The site on this target, an archease domain-containing protein from the Parcubacteria group, posed a problem of mixed chemistry. A helix displayed aromatic and other nonpolar side chains among polar ones, while the neighboring strands and loops offered charged residues and exposed backbone. A binder had to cover the nonpolar surface without leaving polar groups buried and unpaired. All structures and effects described here came from computational prediction, and none was measured.

Target sequence: MKDGYDITEGVRGFRLRVWGRDERELFSRALLGLAAVMRPDVAPSSGKAVRVRVHIRGDNWAETLLNFLRHAAFECEMQGAVFSAMDIIELGPNEIECELVGKTVERFEEEIDHIHCLSEGIRKTPERLEVELRAAVL

Starting minibinder, 67 residues: MSERERLLEELRELVEHGGSPEDRKRFREILAEYFRRFGADSEASKVLGEYNARYKRAEYRERRAAR

Folding the sequences together gives this model.
């Protein structure tokens, strides 16, 4: 069983494929994948815990996910932190309200330029939900 | 006009005509206020995307050059 995401390096960007059994899992693993692009180190010893409450809206599941990841990247930059986890308060096709959980970092390995959905939204198979994203980096 | 719409209009103006370090700082401040007060809706998320497309790489290069 994998971590629920797969990162493939490309030209000034990363392909991020994410899967989960449901939307909660998909969003959580997408956040984890984004965090891994920005700072693949597993155990920064000096970081301080940071929590930020966010409320994101979108027109459908895929747009809400995209808006969520874009906002999470923005919060990483504003807080000087990497958020790899969250406590979900509300989740639906048009919103996510959560508390992002992360740690401060001295620098990012990659800084996010922009994020696109490569797939035609979130794909459902008999086993799981899947989405394919591109994270362009600076 | 609502306060949400006023902030959004200012953000769009900064995307169109901003570019100085001061403008980019103002953009981030207004956007952070927007997100805190109203959440990250599709309009604000789109504006952030447009800002990044126009200014983020130049800002990144300036920050590295200042070291």
């Amino acid at each position: 069983m994998k971590d629920g995401y797969d990162i493939t390096e490309g030209v000034r960007g990363f392909r991020l494929r994410v899967w989960g059994r449901d939307e909660r899992e998909l969003f959580s693993r997408a956040l984890l994948g984004l965090a891994a692009v920005m700072r693949p180190d597993v155990a920064p010893s000096s970081g301080k815990a940071v929590r930020v409450r966010v409320h994101i809206r979108g027109d459908n599941w895929a747009e809400t996910l995209l808006n969520f990841l874009r906002h999470a990247a923005f919060e990483c930059e504003m807080q000087g932190a990497v958020f790899s986890a969250m406590d979900i308060i509300e989740l639906g096709p048009n919103e996510i309200e959560c508390e992002l959980v992360g740690k401060t970092v001295e620098r990012f390995e990659e800084e996010i330029d922009h994020i696109h959905c490569l797939s035609e939204g979130i794909r459902k198979t008999p086993e799981r939900l899947e989405v394919e994203l591109r994270a362009a980096v600076l | 006009m609502s306060e949400r719409e006023r902030l959004l209009e200012e953000l769009r103006e900064l995307v169109e005509h901003g570019g100085s370090p001061e403008d980019r700082k103002r953009f981030r401040e207004i956007l952070a206020e927007y997100f805190r007060r109203f959440g990250a809706d599709s309009e604000a998320s789109k504006v952030l995307g447009e800002y990044n497309a126009r200014y983020k790489r130049a800002e990144y290069r300036e920050r590295r050059a200042a070291r």

In the starting model, the binder's second helix lay against target His71, Phe74 and Met78, and the following loop paired with the backbone of target His55 and Arg57. The third helix ran from target Glu63 and Asn67 toward Glu111, Asp113 and Leu138. Each candidate was made from and compared with the template, meaning the best design up to that point. All mutations were in the binder.

## Candidate 1

L31Q, S42K and N52H were together predicted to diminish binding. In the template, Leu31 in the second helix rested on target Phe74. In the third helix, Ser42 hydrogen-bonded to target Glu63 and Asn67, and Asn52 to the backbone of target Asp113. The candidate could not be placed reliably, so its contacts were unknown. A polar amide beside an aromatic ring, or a long lysine in place of a compact hydrogen-bonding residue, could each have contributed.

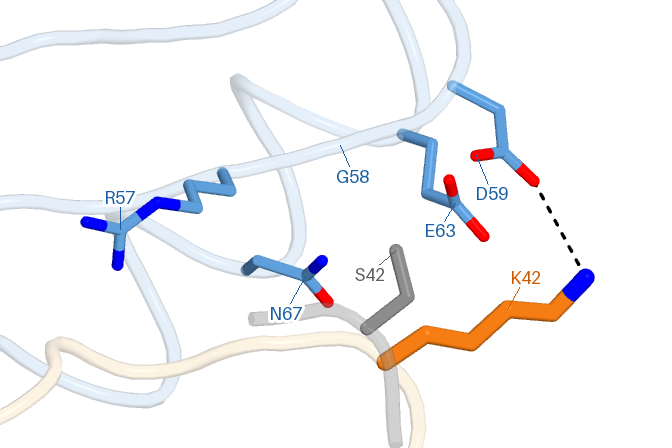
S42K near target Arg57, Glu63 and Asn67, with the old side chain in gray, the new one in orange and target residues in blue. These views use one predicted model apiece and draw its polar contacts as dashes; some don't hold up in repeat predictions, and the text doesn't count them.

## Candidate 2

The calculation disfavored the combination of D41W, S45N and K56R. Binder Asp41, in the loop, had lain against target Arg57, and Ser45 against target Asn67. Binder Lys56 had formed a salt bridge with target Glu77, hydrogen-bonded to the Ile112 backbone and touched Leu138. No dependable model of the complex emerged. Arginine preserved the charge at position 56, whereas tryptophan replaced a small acid with a bulky ring, but the effects could not be separated.

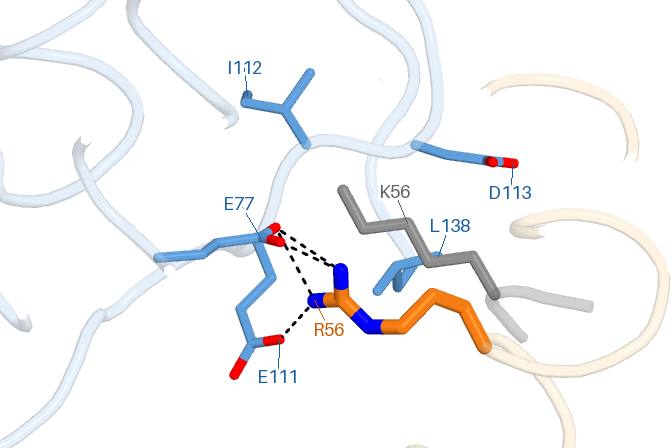
K56R with target Glu77, Glu111, Ile112, Asp113 and Leu138.

## Candidate 3

R28M, A32P and A40L were jointly predicted to be deleterious. In the template, Arg28 touched target Met78, Ala32 grazed target Phe74 and Met78, and Ala40 paired with the target strand while lying against Ile56 and His71. The new binding mode was uncertain. Proline lacks the amide hydrogen a helix needs and may have distorted the second helix, while leucine may have crowded the loop against the strand.

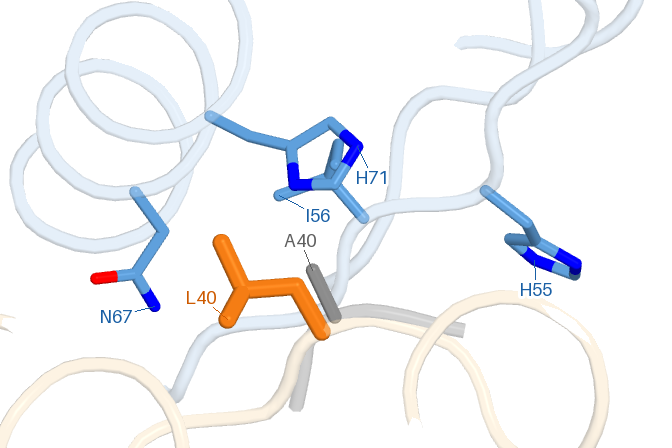
A40L with target His55, Ile56, Asn67 and His71.

## Candidate 4

S42T was predicted to be neutral. Serine had hydrogen-bonded to target Glu63 and Asn67, whereas threonine only brushed these residues and target Arg57. Elsewhere, binder Arg57 lost its hydrogen bond to the backbone of target Val137. These bonds apparently contributed little on balance, and the template was kept.

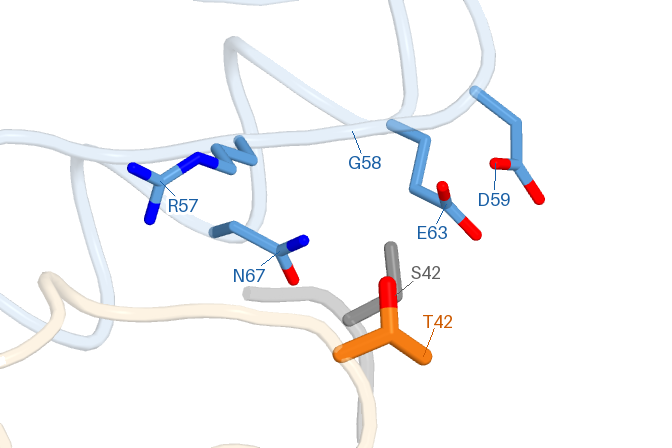
S42T with target Arg57, Glu63 and Asn67.

## Candidate 5

Pairing K56P with Y60K was predicted to diminish binding. Both positions lay in the third helix, where Lys56 had engaged target Glu77, Ile112 and Leu138, and Tyr60 had covered target Glu111 and Leu138. The candidate's placement was unreliable. Proline was a plausible cause, since it both removed the charge facing Glu77 and could bend the helix, but it was not tested alone.

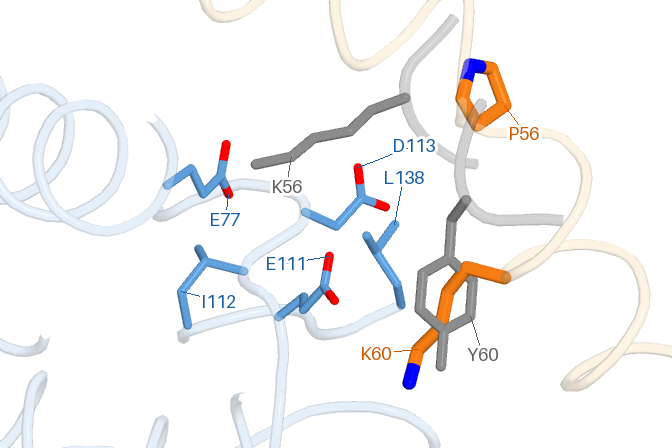
K56P and Y60K, laid onto the template's pose, with target Glu77, Glu111, Ile112 and Leu138.

## Candidate 6

R57H with Y60K left predicted binding essentially unchanged. Binder Arg57 had formed a salt bridge with target Asp113, bonded to the Val137 backbone and touched Leu138, but it also sat against the like-charged target Arg12. Histidine merely grazed Leu138. Binder Lys60 retained the tyrosine's contacts with target Glu111 and Leu138 and added a hydrogen bond to the Leu138 backbone, while binder Ser45 lost contact with target Asn67. Relief of charge repulsion may have offset the losses. The template stayed, and the tolerance of Y60K here pointed toward proline as the problem in candidate 5.

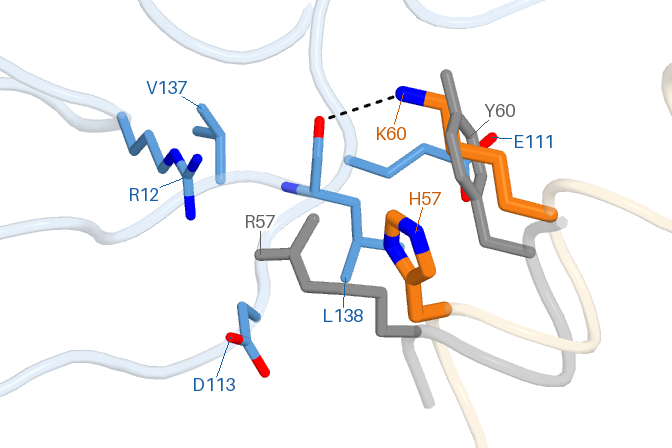
R57H and Y60K with target Arg12, Glu111, Asp113 and Leu138.

## Candidate 7

R57Q and Y60M, made together, were disfavored by the calculation. Glutamine could not reproduce the arginine's salt bridge with target Asp113, and methionine replaced the ring that had covered target Glu111 and Leu138. The candidate yielded no trustworthy complex. Because candidate 6 had also given up that salt bridge and that ring, the contacts did not explain the difference.

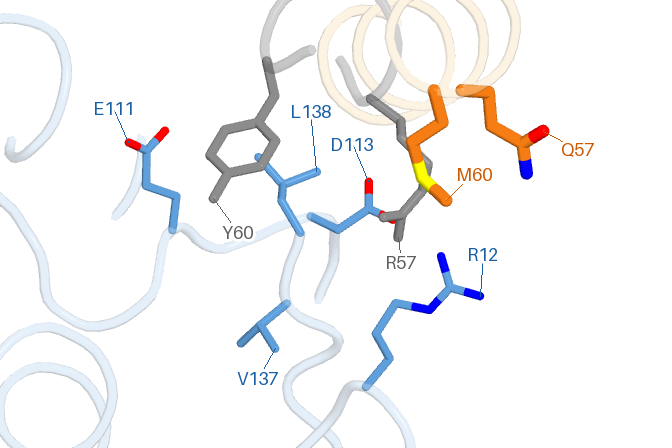
R57Q and Y60M, laid onto the template's pose, with target Arg12, Glu111, Asp113 and Leu138.

## Candidate 8

F38W plus R57W was predicted to be deleterious. Binder Phe38, at the end of the second helix, had hydrogen-bonded to target Arg57 through its backbone, which tryptophan could in principle also do. The other tryptophan replaced the flexible arginine between target Arg12, Asp113 and Leu138. Either large ring may have fitted poorly, although the pose was too uncertain to tell.

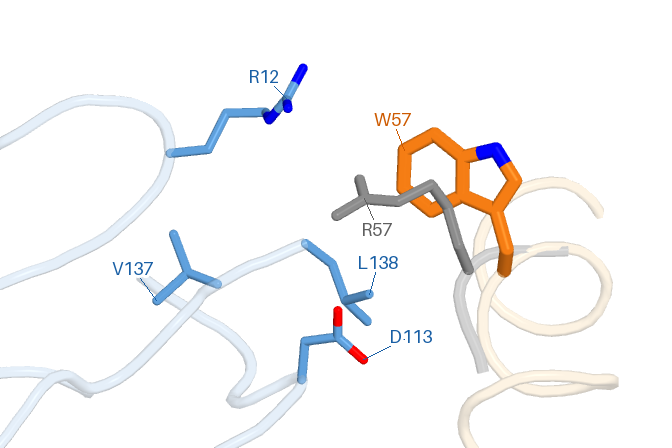
R57W with target Arg12, Asp113, Val137 and Leu138.

## Candidate 9

R57I alone was predicted to diminish binding. Isoleucine removed the like-charge pairing with target Arg12, but its side chain could not hydrogen-bond to target Asp113 or Val137. No reliable pose was found. A branched, wholly nonpolar residue appeared ill suited to these charged surroundings, although polarity had been no guarantee in candidate 7.

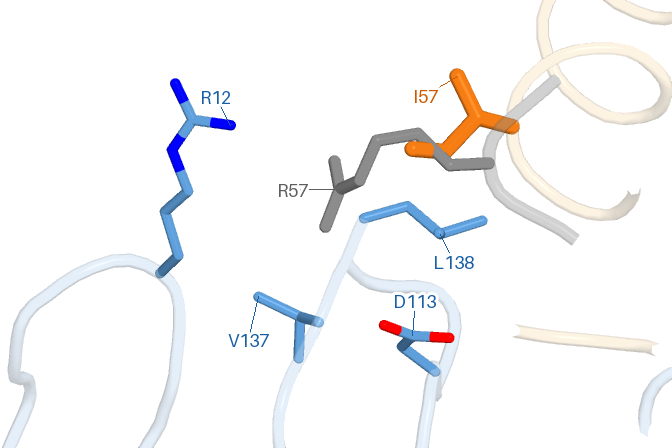
R57I with target Arg12, Asp113, Val137 and Leu138.

## Candidate 10

S45F was predicted to boost binding greatly. Serine, early in the third helix, had reached only target Asn67, whereas phenylalanine lay against Asn67, Arg70 and His71. The ring probably filled an underused space, since even polar side chains offer flat or aliphatic surfaces for packing. The gain came although binder Leu48 lost contact with target Phe74 and binder Arg57 lost its bond to the target Val137 backbone. This candidate became the template.

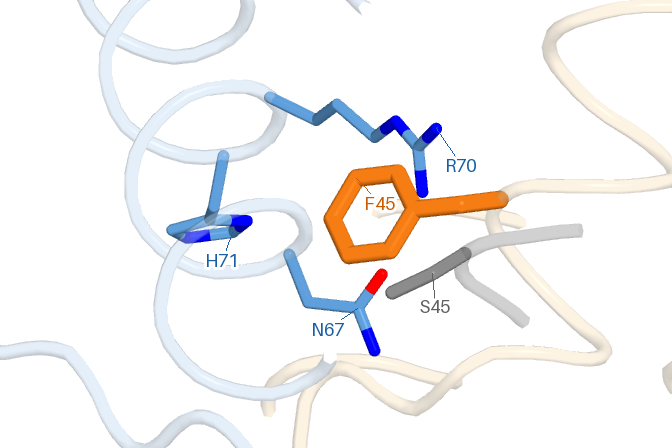
S45F with target Asn67, Arg70 and His71.

## Candidate 11

The calculation favored R28L combined with R57H. Binder Arg28 had touched only target Met78, while leucine reached both Met78 and Phe74, bringing a nonpolar side chain to a nonpolar patch. At binder position 57, histidine exchanged the salt bridge with target Asp113 for a hydrogen bond and packed against Asp113 and Leu138. Either change could have supplied the gain, and both were carried forward.

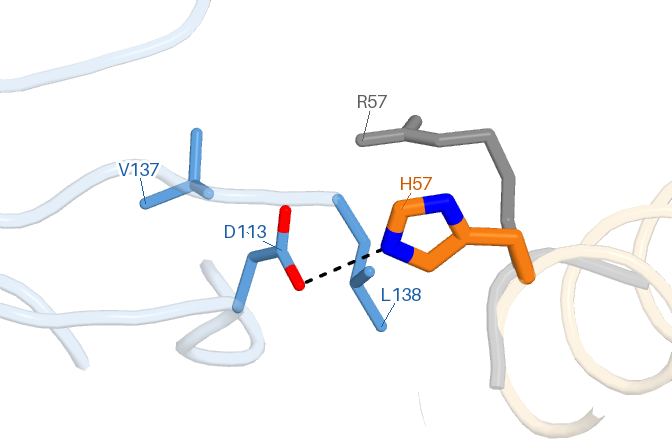
R57H with target Asp113, Val137 and Leu138.

## Candidate 12

G39I and K56R together were predicted to be neutral. In the loop, glycine had scarcely reached the target strand, whereas isoleucine lay against target His55, Ile56 and Arg57. Binder Arg56 kept the lysine's contacts and added a salt bridge with target Glu111. However, binder Leu28 left target Phe74, Ala40 left target His71, and the Phe38 backbone lost its bond to target Arg57. The gains and losses apparently canceled, and the template was retained.

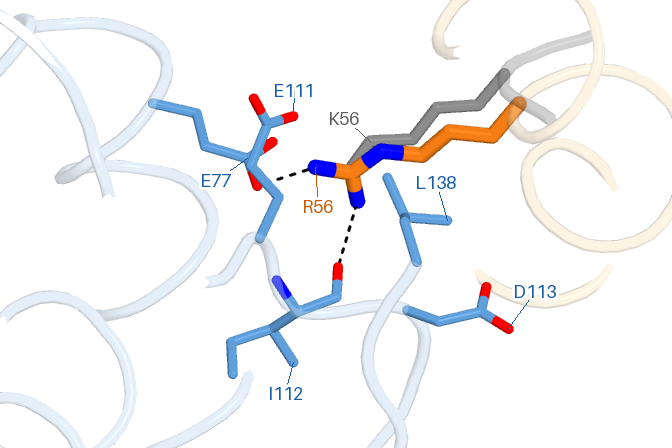
K56R with target Glu77, Glu111, Ile112, Asp113 and Leu138.

## Candidate 13

A32V, D41E and F45I were collectively predicted to be beneficial. Binder Ala32 had made no persistent contact, but valine reached target Phe74 and Met78. Glutamate, one methylene longer than aspartate, turned a glancing contact with target Arg57 into a salt bridge. Isoleucine kept the phenylalanine's contacts with target Asn67, Arg70 and His71, suggesting that position 45 needed bulk more than aromaticity. Although binder Ala40 lost contact with target Ile56, all three mutations entered the template.

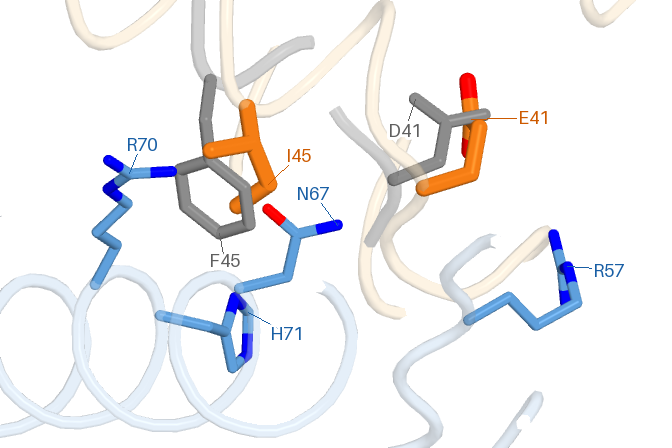
F45I and D41E with target Arg57, Asn67, Arg70 and His71.

## Candidate 14

Y60G was predicted to diminish binding sharply. Tyrosine had covered target Glu111 and Leu138, and glycine made no lasting contact. Binder Arg64 gained a hydrogen bond to the target Leu138 backbone but came close to the like-charged target Arg12, and binder Ala40 regained target Ile56. Lost packing, that repulsion and glycine's tendency to loosen helices were all plausible contributors.

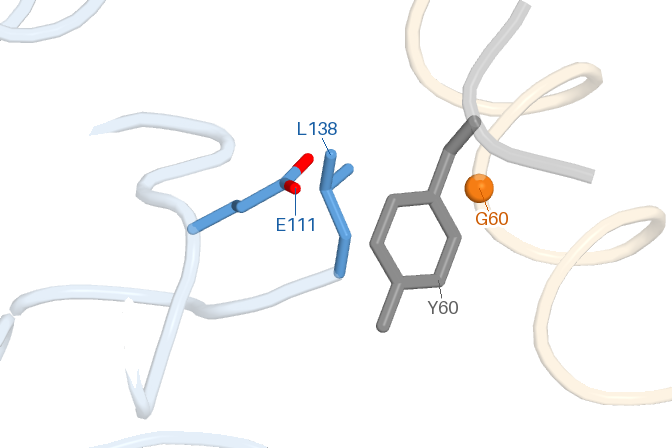
Y60G with target Glu111 and Leu138.

## Candidate 15

V32G with F35Y was strongly disfavored by the calculation. In the template's second helix, Val32 had packed against target Phe74 and Met78, and Phe35 against target His71 and Phe74. The candidate could not be positioned with confidence. Glycine removed a nonpolar side chain and may have weakened the helix, while tyrosine may have buried an unpaired hydroxyl.

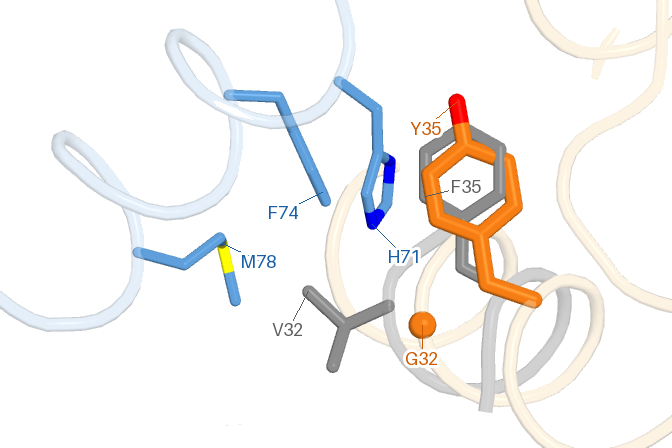
F35Y and V32G with target His71, Phe74 and Met78.

## Candidate 16

The set V32A, E41D and I45V was predicted to be deleterious. Each mutation shortened a side chain. Binder Ala32 no longer held target Phe74 and Met78, Asp41 lost the salt bridge with target Arg57, and Val45 kept target Asn67 and Arg70 but fell short of His71. Renewed contact between binder Ala40 and target Ile56 did not compensate. Side-chain reach appeared to matter, although no single position could be blamed.

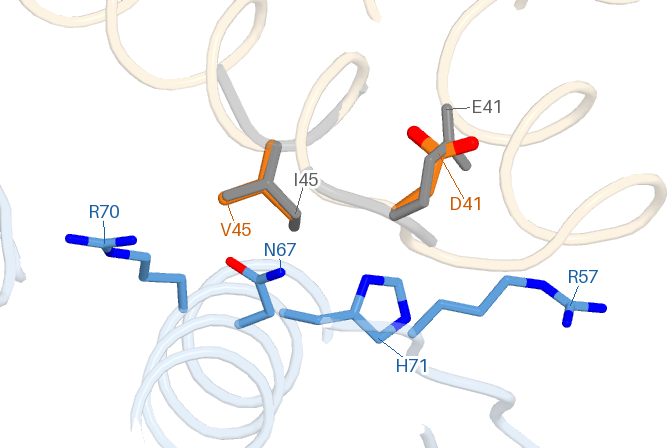
I45V and E41D with target Arg57, Asn67, Arg70 and His71.

## Candidate 17

Y60Q had no appreciable effect on predicted binding. Glutamine kept the contact with target Leu138 but not that with Glu111, and binder His57 lost its hydrogen bond to target Asp113. Set beside the glycine result, this suggested that position 60 needed a side chain able to reach Leu138, though not necessarily a ring. The template kept tyrosine.

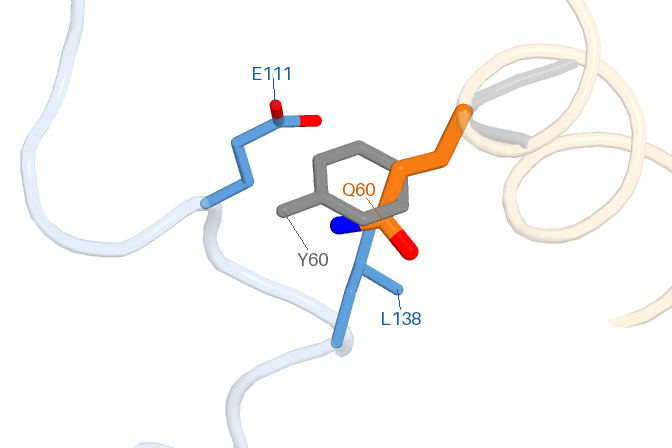
Y60Q with target Glu111 and Leu138.

## Candidate 18

L48Q was predicted to be highly deleterious. In the current template, Leu48 in the third helix again packed against target Phe74. With glutamine, no credible pose was obtained. As the residues are similar in size, the likely cause was a polar amide within the nonpolar cluster around Phe74, where it may also have disturbed packing between the binder's own helices.

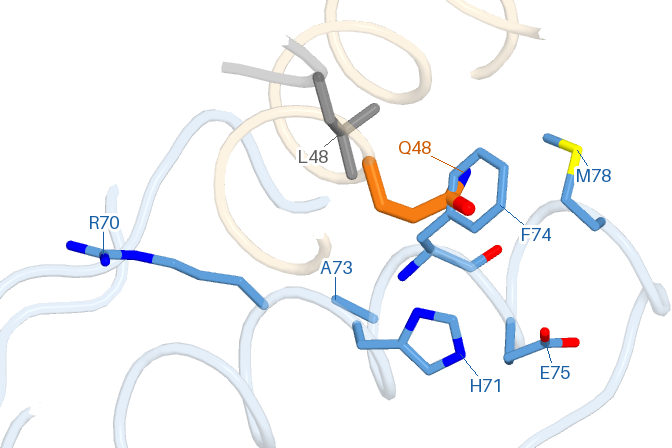
L48Q, laid onto the template's pose, with target Arg70, His71, Phe74 and Met78.

## Overall best design

Candidate 13 was the best design, differing from the start by R28L, A32V, D41E, S45I and R57H. Its interface was modeled with confidence, and its predicted binding was far better than that of the starting design.

Final sequence: MSERERLLEELRELVEHGGSPEDRKRFLEILVEYFRRFGAESEAIKVLGEYNARYKHAEYRERRAAR

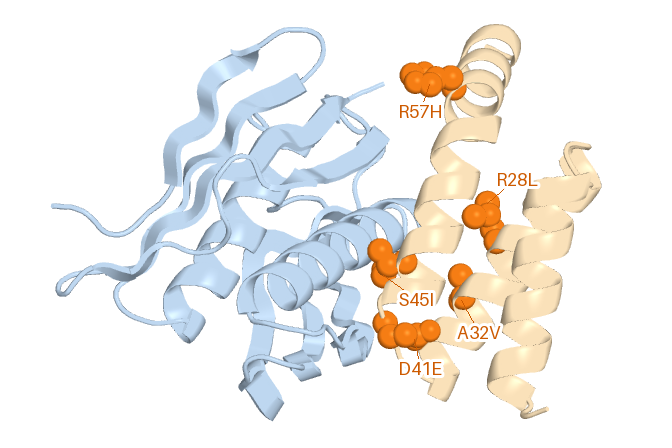
The final complex, with the target in pale blue, the binder in pale orange and side chains that differ from the start as orange spheres.

The predictions favored a nonpolar cluster around target Phe74 and the adjacent His71 and Met78, supplied by binder Leu28, Leu31, Val32, Phe35 and Leu48. Beside it, they favored a bulky hydrophobic residue at binder position 45, either isoleucine or phenylalanine, spanning target Asn67, Arg70 and His71. Filling that space gave the largest predicted gain.

Around this core, the favored design paired the backbone of binder Ala40 with the target strand and matched charges, with binder Glu41 facing target Arg57, Lys56 facing target Glu77, and Arg63 facing target Glu111. These contacts were not tested in isolation. Binder position 42 accepted serine or threonine, position 57 accommodated histidine or arginine near target Asp113, and position 60 accepted tyrosine, glutamine or, alongside R57H, lysine against target Leu138.

The clearest substitutions to avoid, according to the predictions, were glutamine at binder position 48, glycine at 60 and isoleucine at 57. Combined mutations also cautioned against proline in the interface helices, added polarity near target Phe74, and shorter side chains at binder positions 32, 41 and 45.